Researcher: Which surface does this 64-residue minibinder cover on its target, a molybdenum cofactor carrier from Bacteroidales?

Target sequence: MMKIISGGQTGADQGGLDFALKHGWPCGGWCPPARQCETGRIPGRYPVREVEAGDYNERTRRNIQDADATLVITQHGFMEEGTALTLAWCEKYSRPSFHFDISQPGLIPPQDLADLSDWLKSNRINVLNVAGNRESNSPGIQACTLTLLERLFFPLVGDE

Starting binder: VKLPKFKNKEEFYRFLAAYFKLRRRIQRNGGKLSKKTLEEYLELLEMFREFLKDDDDFKKFFRR

In silico complex, binder last:
């Protein structure tokens, strides 16, 4: 069973953890000191661990290096600074990454989903880092991330 | 290819926006991109990777 990790931020990060918690998948990741996120403190139900020292950059770097690959989620083509940092660090450390942009909240293009599914299979991923925009910058992206992962791993028709 | 020095974060983010826009187009289109588009992408990729080799320059733009 794949493990989902993230930095614990609102939006894509928590969307990935929400998926894992909902479906009983292992999850975790590194978060900033004091469990900082944009709504204050990362809720305790998320089993993320604080970096001992450093900042946003350190937790991002650790999550990228701890994972086999990174899925990066944006909405409407907008890429915020933290999301760009994640992609830049994946390039720097030669870690596989996949950028998935959601054109409308709640809609997941089937063609894009198939490409993501193929990417996951070809990279033999055991630990997936989930990253992307914060909820405030992309309203609805947290729920969309959960839905994306459900469609990816629990399709309506079983594939055998 | 000679990597340009970025004057500030805005210049770097503009470069990143262009790079990731092209990368996404390649990701979506498979092998159906024009030669010009592929050459532009490879040029930006080389520039980005050269910039990333210098840890001091890279870290200046991402410290908070």
């Amino acid at each position: 069973m794949m493990k989902i990790i993230s930095g614990g931020q609102t939006g894509a990060d928590q969307g990935g953890l929400d998926f894992a918690l909902k479906h009983g998948w292992p999850c975790g990741g590194w978060c900033p000191p004091a469990r900082q996120c944009e709504t204050g403190r990362i809720p305790g139900r998320y089993p993320v661990r604080e970096v001992e020292a450093g900042d946003y950059n350190e937790r991002t770097r650790r999550n990228i290096q701890d994972a086999d690959a990174t899925l990066v989620i944006t909405q409407h083509g907008f890429m915020e600074e933290g999301t760009a940092l994640t992609l830049a660090w994946c390039e720097k450390y030669s870690r596989p990454s996949f950028h998935f942009d959601i054109s409308q909240p709640g809609l997941i293009p089937p063609q894009d989903l198939a490409d993501l599914s193929d990417w996951l299979k070809s990279n033999r991923i055991n630990v997936l880092n989930v990253a992307g925009n914060r909820e405030s910058n992309s309203p609805g992206i947290q729920a969309c991330t959960l839905t994306l992962l459900e469609r990816l791993f629990f399709p309506l028709v079983g594939d055998e | 290819v000679k990597l340009p020095k970025f004057k500030n974060k805005e210049e770097f983010y503009r470069f990143l926006a262009a790079y990731f826009k092209l990368r996404r187009r390649i990701q979506r289109n498979g092998g159906k991109l024009s030669k010009k588009t592929l050459e532009e992408y490879l040029e930006l990729l080389e520039m980005f990777r050269e910039f990333l080799k210098d840890d001091d320059d890279f870290k200046k733009f991402f410290r908070r």

Modeller: Mainly the target helix running from E81 to K92, plus a neighbouring strand. All structures and binding effects here are computed predictions, not experimental measurements.

Researcher: Taking each mutant against the working design, the best so far: tighter or looser binding after F62L?

Modeller: Neither, really, as predicted, so F62 stays. Both side chains reach from the binder's third helix to target L85.

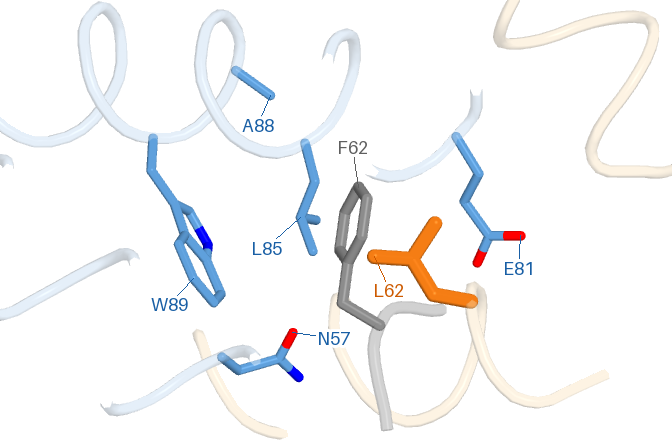
F62L near target L85 and W89, with old side chain gray, new orange and target residues blue. The close-ups each come from a single predicted structure, whose polar contacts are dashed; the discussion ignores those that don't recur across predictions.

Researcher: Is Q27N/F48R predicted to be the better binder?

Modeller: No, predicted worse. Binder Q27 rests on target F98, and binder F48 on target A88 and E91. The mutant cannot be placed reliably, leaving each substitution's role unclear.

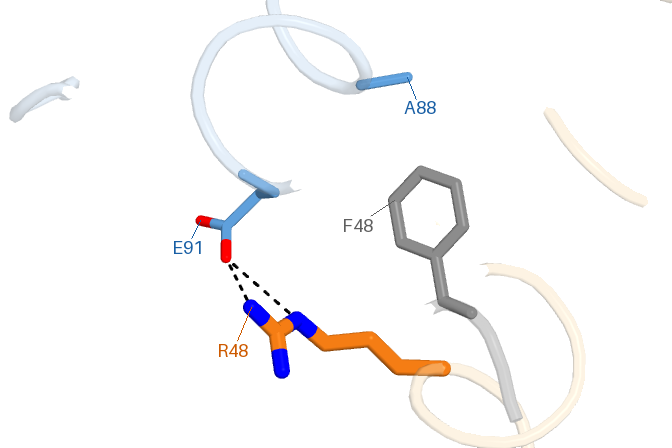
F48R beside target A88 and E91.

Researcher: How would you describe the impact of A17V/R64N?

Modeller: Negligible, the predictions suggest, and neither is kept. V17, in the binder's first helix, gains contact with target M79, while the tail loses a glancing touch on target E81.

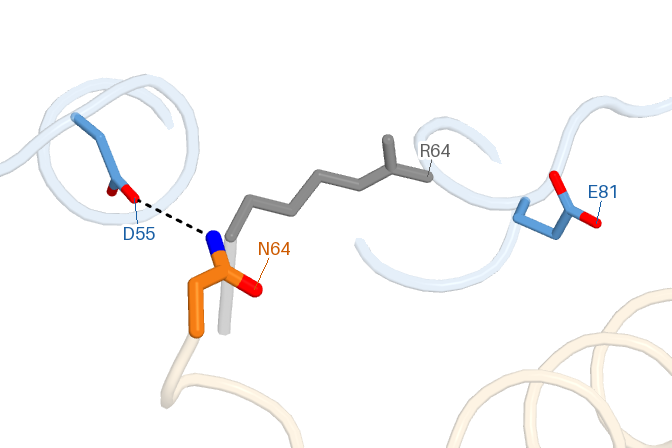
R64N with target D55 and E81.

Researcher: Is R24N expected to enhance or reduce affinity?

Modeller: Expected to do neither, so R24 stays. Arginine grazes target H99 and D112; asparagine hydrogen-bonds to the H99 backbone, apparently an even trade.

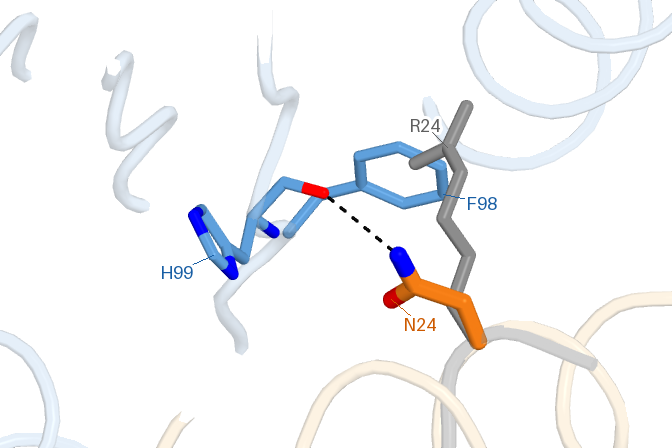
R24N, overlaid, near target F98 and H99.

Researcher: With A18E/R24Y, does the binder hold on any differently?

Modeller: Yes, it is predicted to hold better, and both carry forward. Binder E18 makes no lasting contact, but Y24 lies against target H99 and D101 and hydrogen-bonds to the latter's backbone. A ring with a polar tip plausibly suits that strand, though neither substitution is isolated. The binder also shifts: its Y13 and L16 gain packing on the target helix, while its K9 and Y19 let go of target E81 and E91.

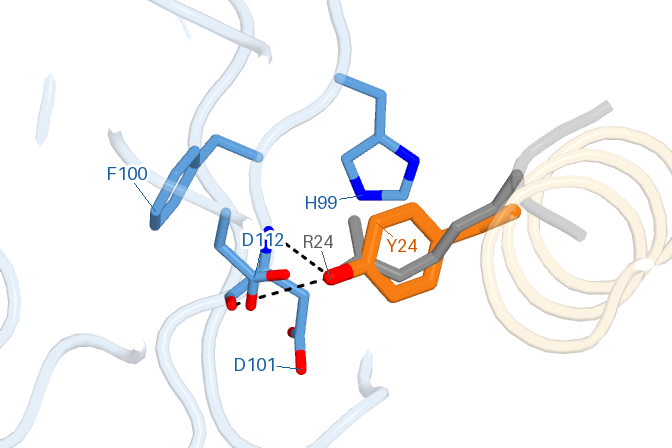
R24Y with target H99, F100 and D101.

Researcher: Is binding enhanced by R14H/L16I/D55Y/D57Y?

Modeller: No, predicted binding is diminished, with no dependable structure. Binder R14's salt bridge to target E81, or binder L16's fit against target A84, L85 and A88, may suffer, but four substitutions obscure the cause.

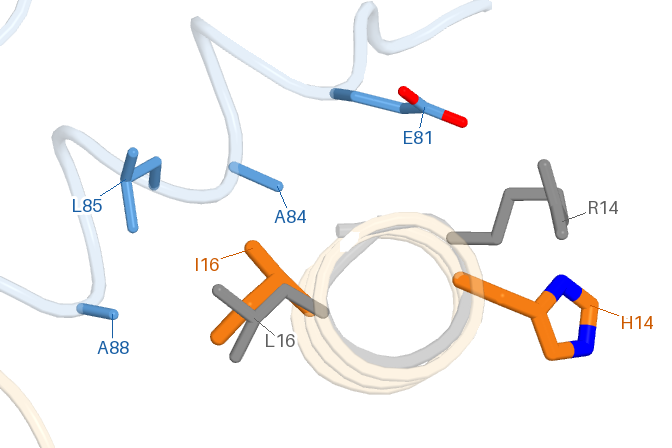
L16I and R14H, overlaid, near target E81, A84, L85 and A88.

Researcher: Tighter or looser after F62L on the present working design?

Modeller: Tighter, by prediction, and it is kept. Here binder F62 has no stable contact, whereas leucine reaches target W89. The earlier shift may explain why the same substitution now helps.

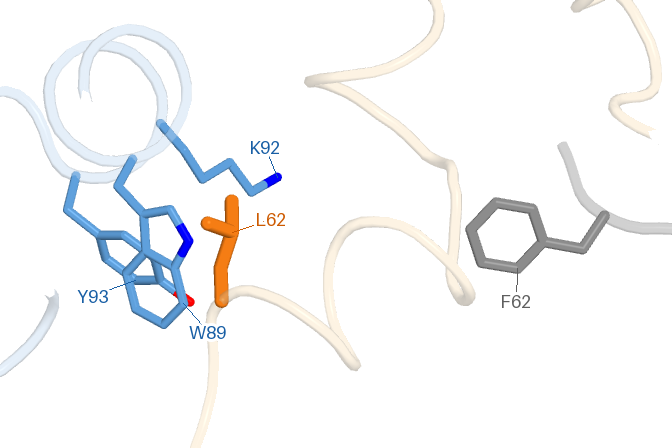
F62L, overlaid, near target W89, K92 and Y93.

Researcher: Is F58Y predicted to bind better?

Modeller: No, predicted comparable, so F58 stays. This third-helix position loses its packing against target A88 and K92, but binder F51 picks up K92, perhaps compensating.

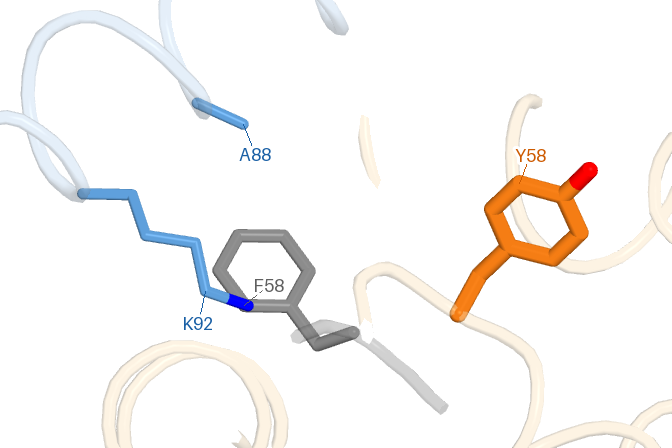
F58Y with target A88 and K92.

Researcher: What is the impact of R14N/L52Y?

Modeller: Strongly negative, as modelled, with no trustworthy placement. Binder R14 only brushes target E81, whereas second-helix L52 sits against target E91 and K92. Tyrosine may be too bulky there, though it does not change alone.

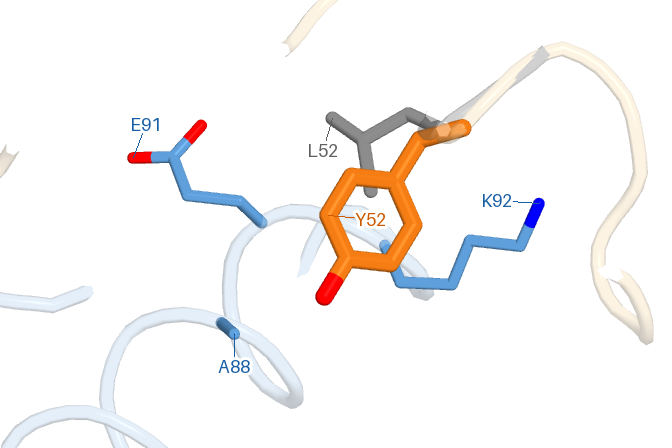
L52Y, overlaid, near target A88, E91 and K92.

Researcher: Should we expect A17K/F61R/L62G/R63Q to enhance or reduce affinity?

Modeller: Expect a large reduction; the new contacts are uncertain. Lysine brings charge where binder A17 meets target M79, and glycine removes the leucine touching target W89. Either could contribute.

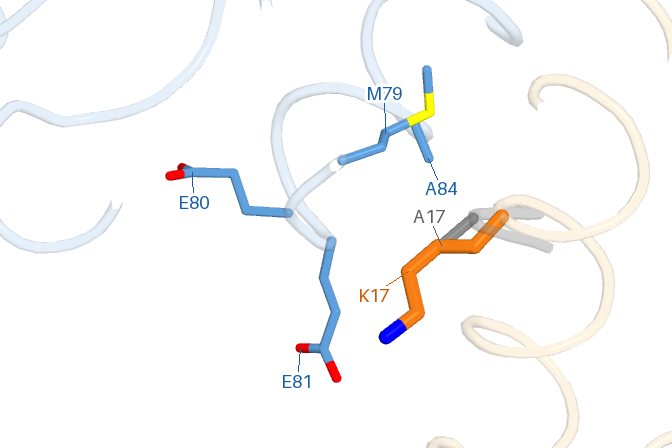
A17K near target M79, E81 and A84.

Researcher: Does swapping in R63G/R64N change the binder's hold?

Modeller: Yes, the computed hold improves, and both join the working design. Neither tail position engages the target steadily before or after, so contacts do not explain it.

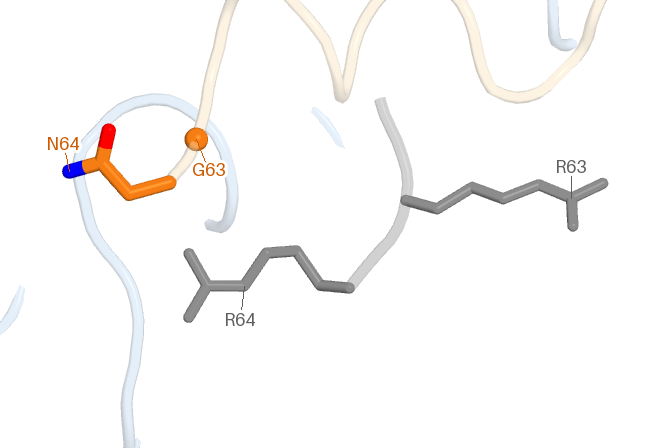
R63G and R64N, overlaid, with no target residue close enough to draw.

Researcher: Is binding enhanced by F20M?

Modeller: No, it is predicted to fall sharply. From the binder's first helix, F20 spans target M79, A84, L87 and A88. The mutant has no reliable arrangement, suggesting that flexible methionine cannot replace a broad, rigid ring on this hydrophobic patch.

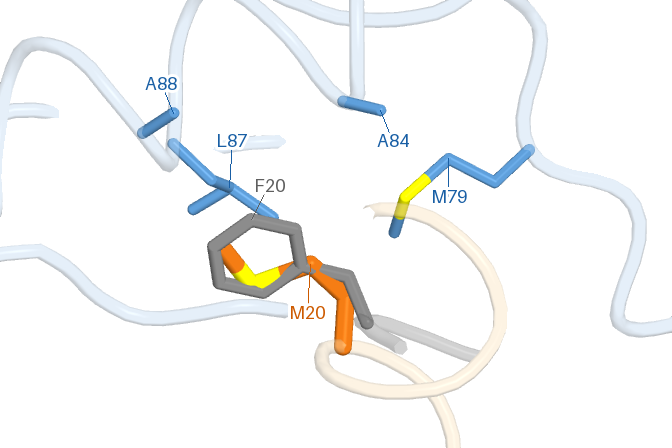
F20M with target M79, A84, L87 and A88.

Researcher: Tighter or looser after A17F/F48R?

Modeller: Much looser, in the prediction. Binder F17 extends beyond target M79 to E80, E81 and A84, and binder R48 forms a salt bridge with target E91 but leaves A88. Binder L16 and K21 also lose target L85 and M79, respectively. The additions apparently cannot repay the lost nonpolar packing.

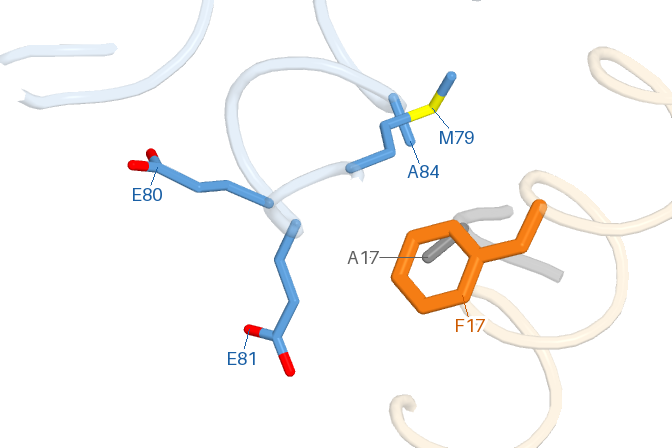
A17F with target M79, E80, E81 and A84.

Researcher: Is A17V alone predicted to be the better binder?

Modeller: Yes, predicted better, and it carries forward. Its contact moves from target M79 to E81. Modest extra bulk may fit here, but context seems to matter, since the earlier pairing with R64N is neutral.

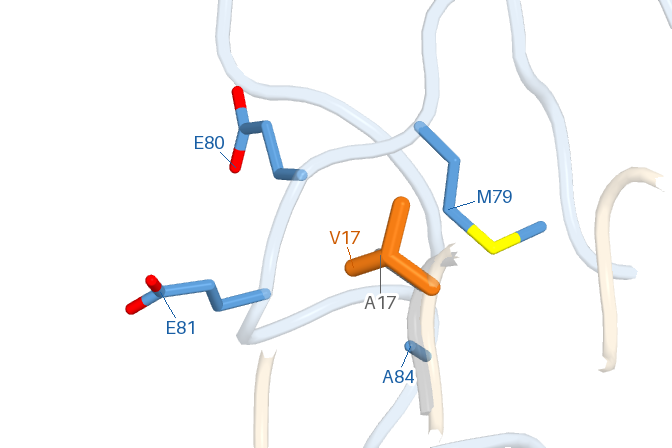
A17V with target M79, E80, E81 and A84.

Researcher: How would you describe the impact of F20M/L62N?

Modeller: Very negative, by prediction, with no credible bound structure. Binder F20's ring leaves the hydrophobic patch again, and polar asparagine replaces the leucine against target L85 and W89. F20M alone could account for the drop.

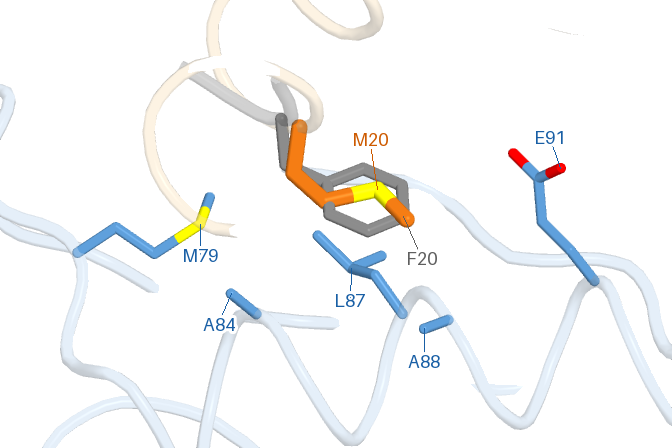
F20M near target M79, A84, L87, A88 and E91.

Researcher: Is E11Q/L42Y/F51L/K59Y expected to enhance or reduce affinity?

Modeller: Expected to enhance it, and all four are kept. Only Y59, on the binder's third helix, gains a steady contact, with target K92; binder F20 also reaches target E91. A ring along lysine's hydrocarbon stem may help, but the credit belongs to the set.

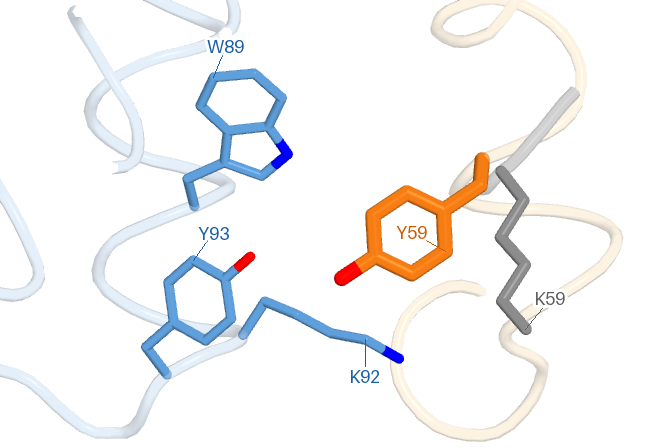
K59Y with target W89, K92 and Y93.

Researcher: With F12A/D57L, does the binder hold on differently?

Modeller: Yes, its modelled hold is better, and both stay. Neither position has a lasting target contact, old or new. Binder L16 gains target A84, while binder F20 and L62 lose packing on target E91 and W89, leaving no clear explanation.

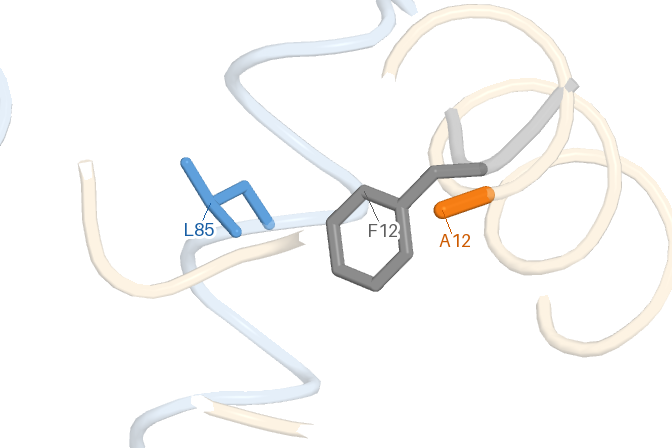
F12A with target L85.

Researcher: Is binding enhanced by K21R/L52F?

Modeller: No, predicted binding is greatly diminished. Binder R21 keeps target M79 and adds a hydrogen bond to target G77's backbone. F52 still meets target E91 and K92 but loses its backbone bond to K92. Binder Y24's bond to target D101 and binder F48's contact with target A88 also go, so the larger residues may disturb the overall fit.

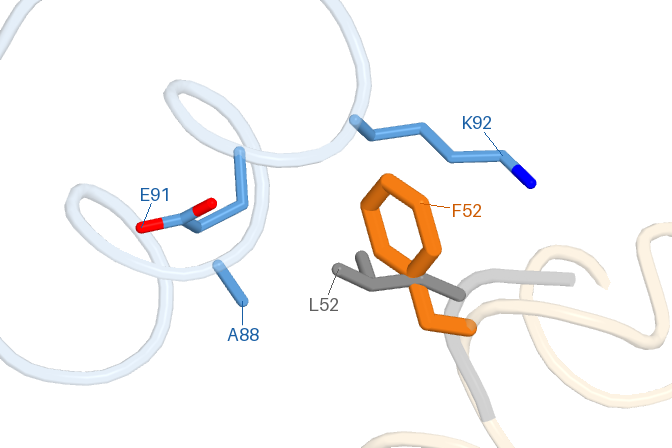
L52F with target A88, E91 and K92.

Researcher: Which design comes out best overall?

Modeller: The one carrying E11Q/F12A/A17V/A18E/R24Y/L42Y/F51L/D57L/K59Y/F62L/R63G/R64N. It is predicted to bind far better than the start, with a confidently modelled interface.

Its sequence: VKLPKFKNKEQAYRFLVEYFKLRYRIQRNGGKLSKKTLEEYYELLEMFRELLKDDDLFYKFLGN

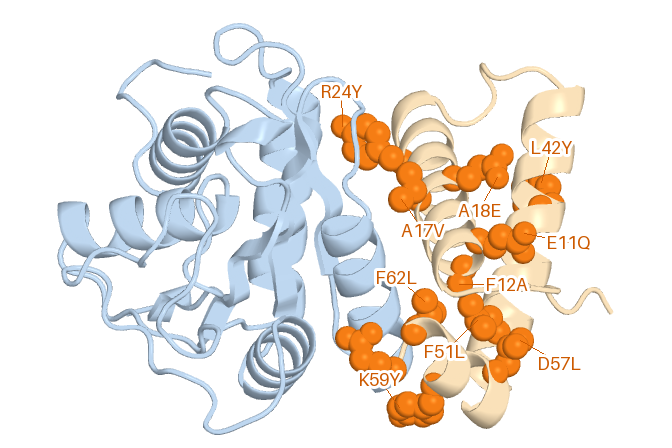
The final complex, target pale blue and binder pale orange, with side chains that differ from the start as orange spheres.

Researcher: What does this target want from a binder?

Modeller: The predictions favor nonpolar cover for target M79, A84, L85, L87, A88 and W89. On the binder, that means phenylalanine at 20, supported by Y13, L16, F48, F58 and L62, with compact valine at 17. Around the edge, they favor binder Y24 on the target's H99 to D101 strand, binder L52 and Y59 against target K92, and salt bridges from binder R23 and D55 to target E91 and K92.

They argue against methionine at binder position 20 and, less certainly because other substitutions accompany them, arginine at 48, aromatic rings at 52, and glycine or asparagine at 62. Avoid adding contacts at the expense of the central hydrophobic fit.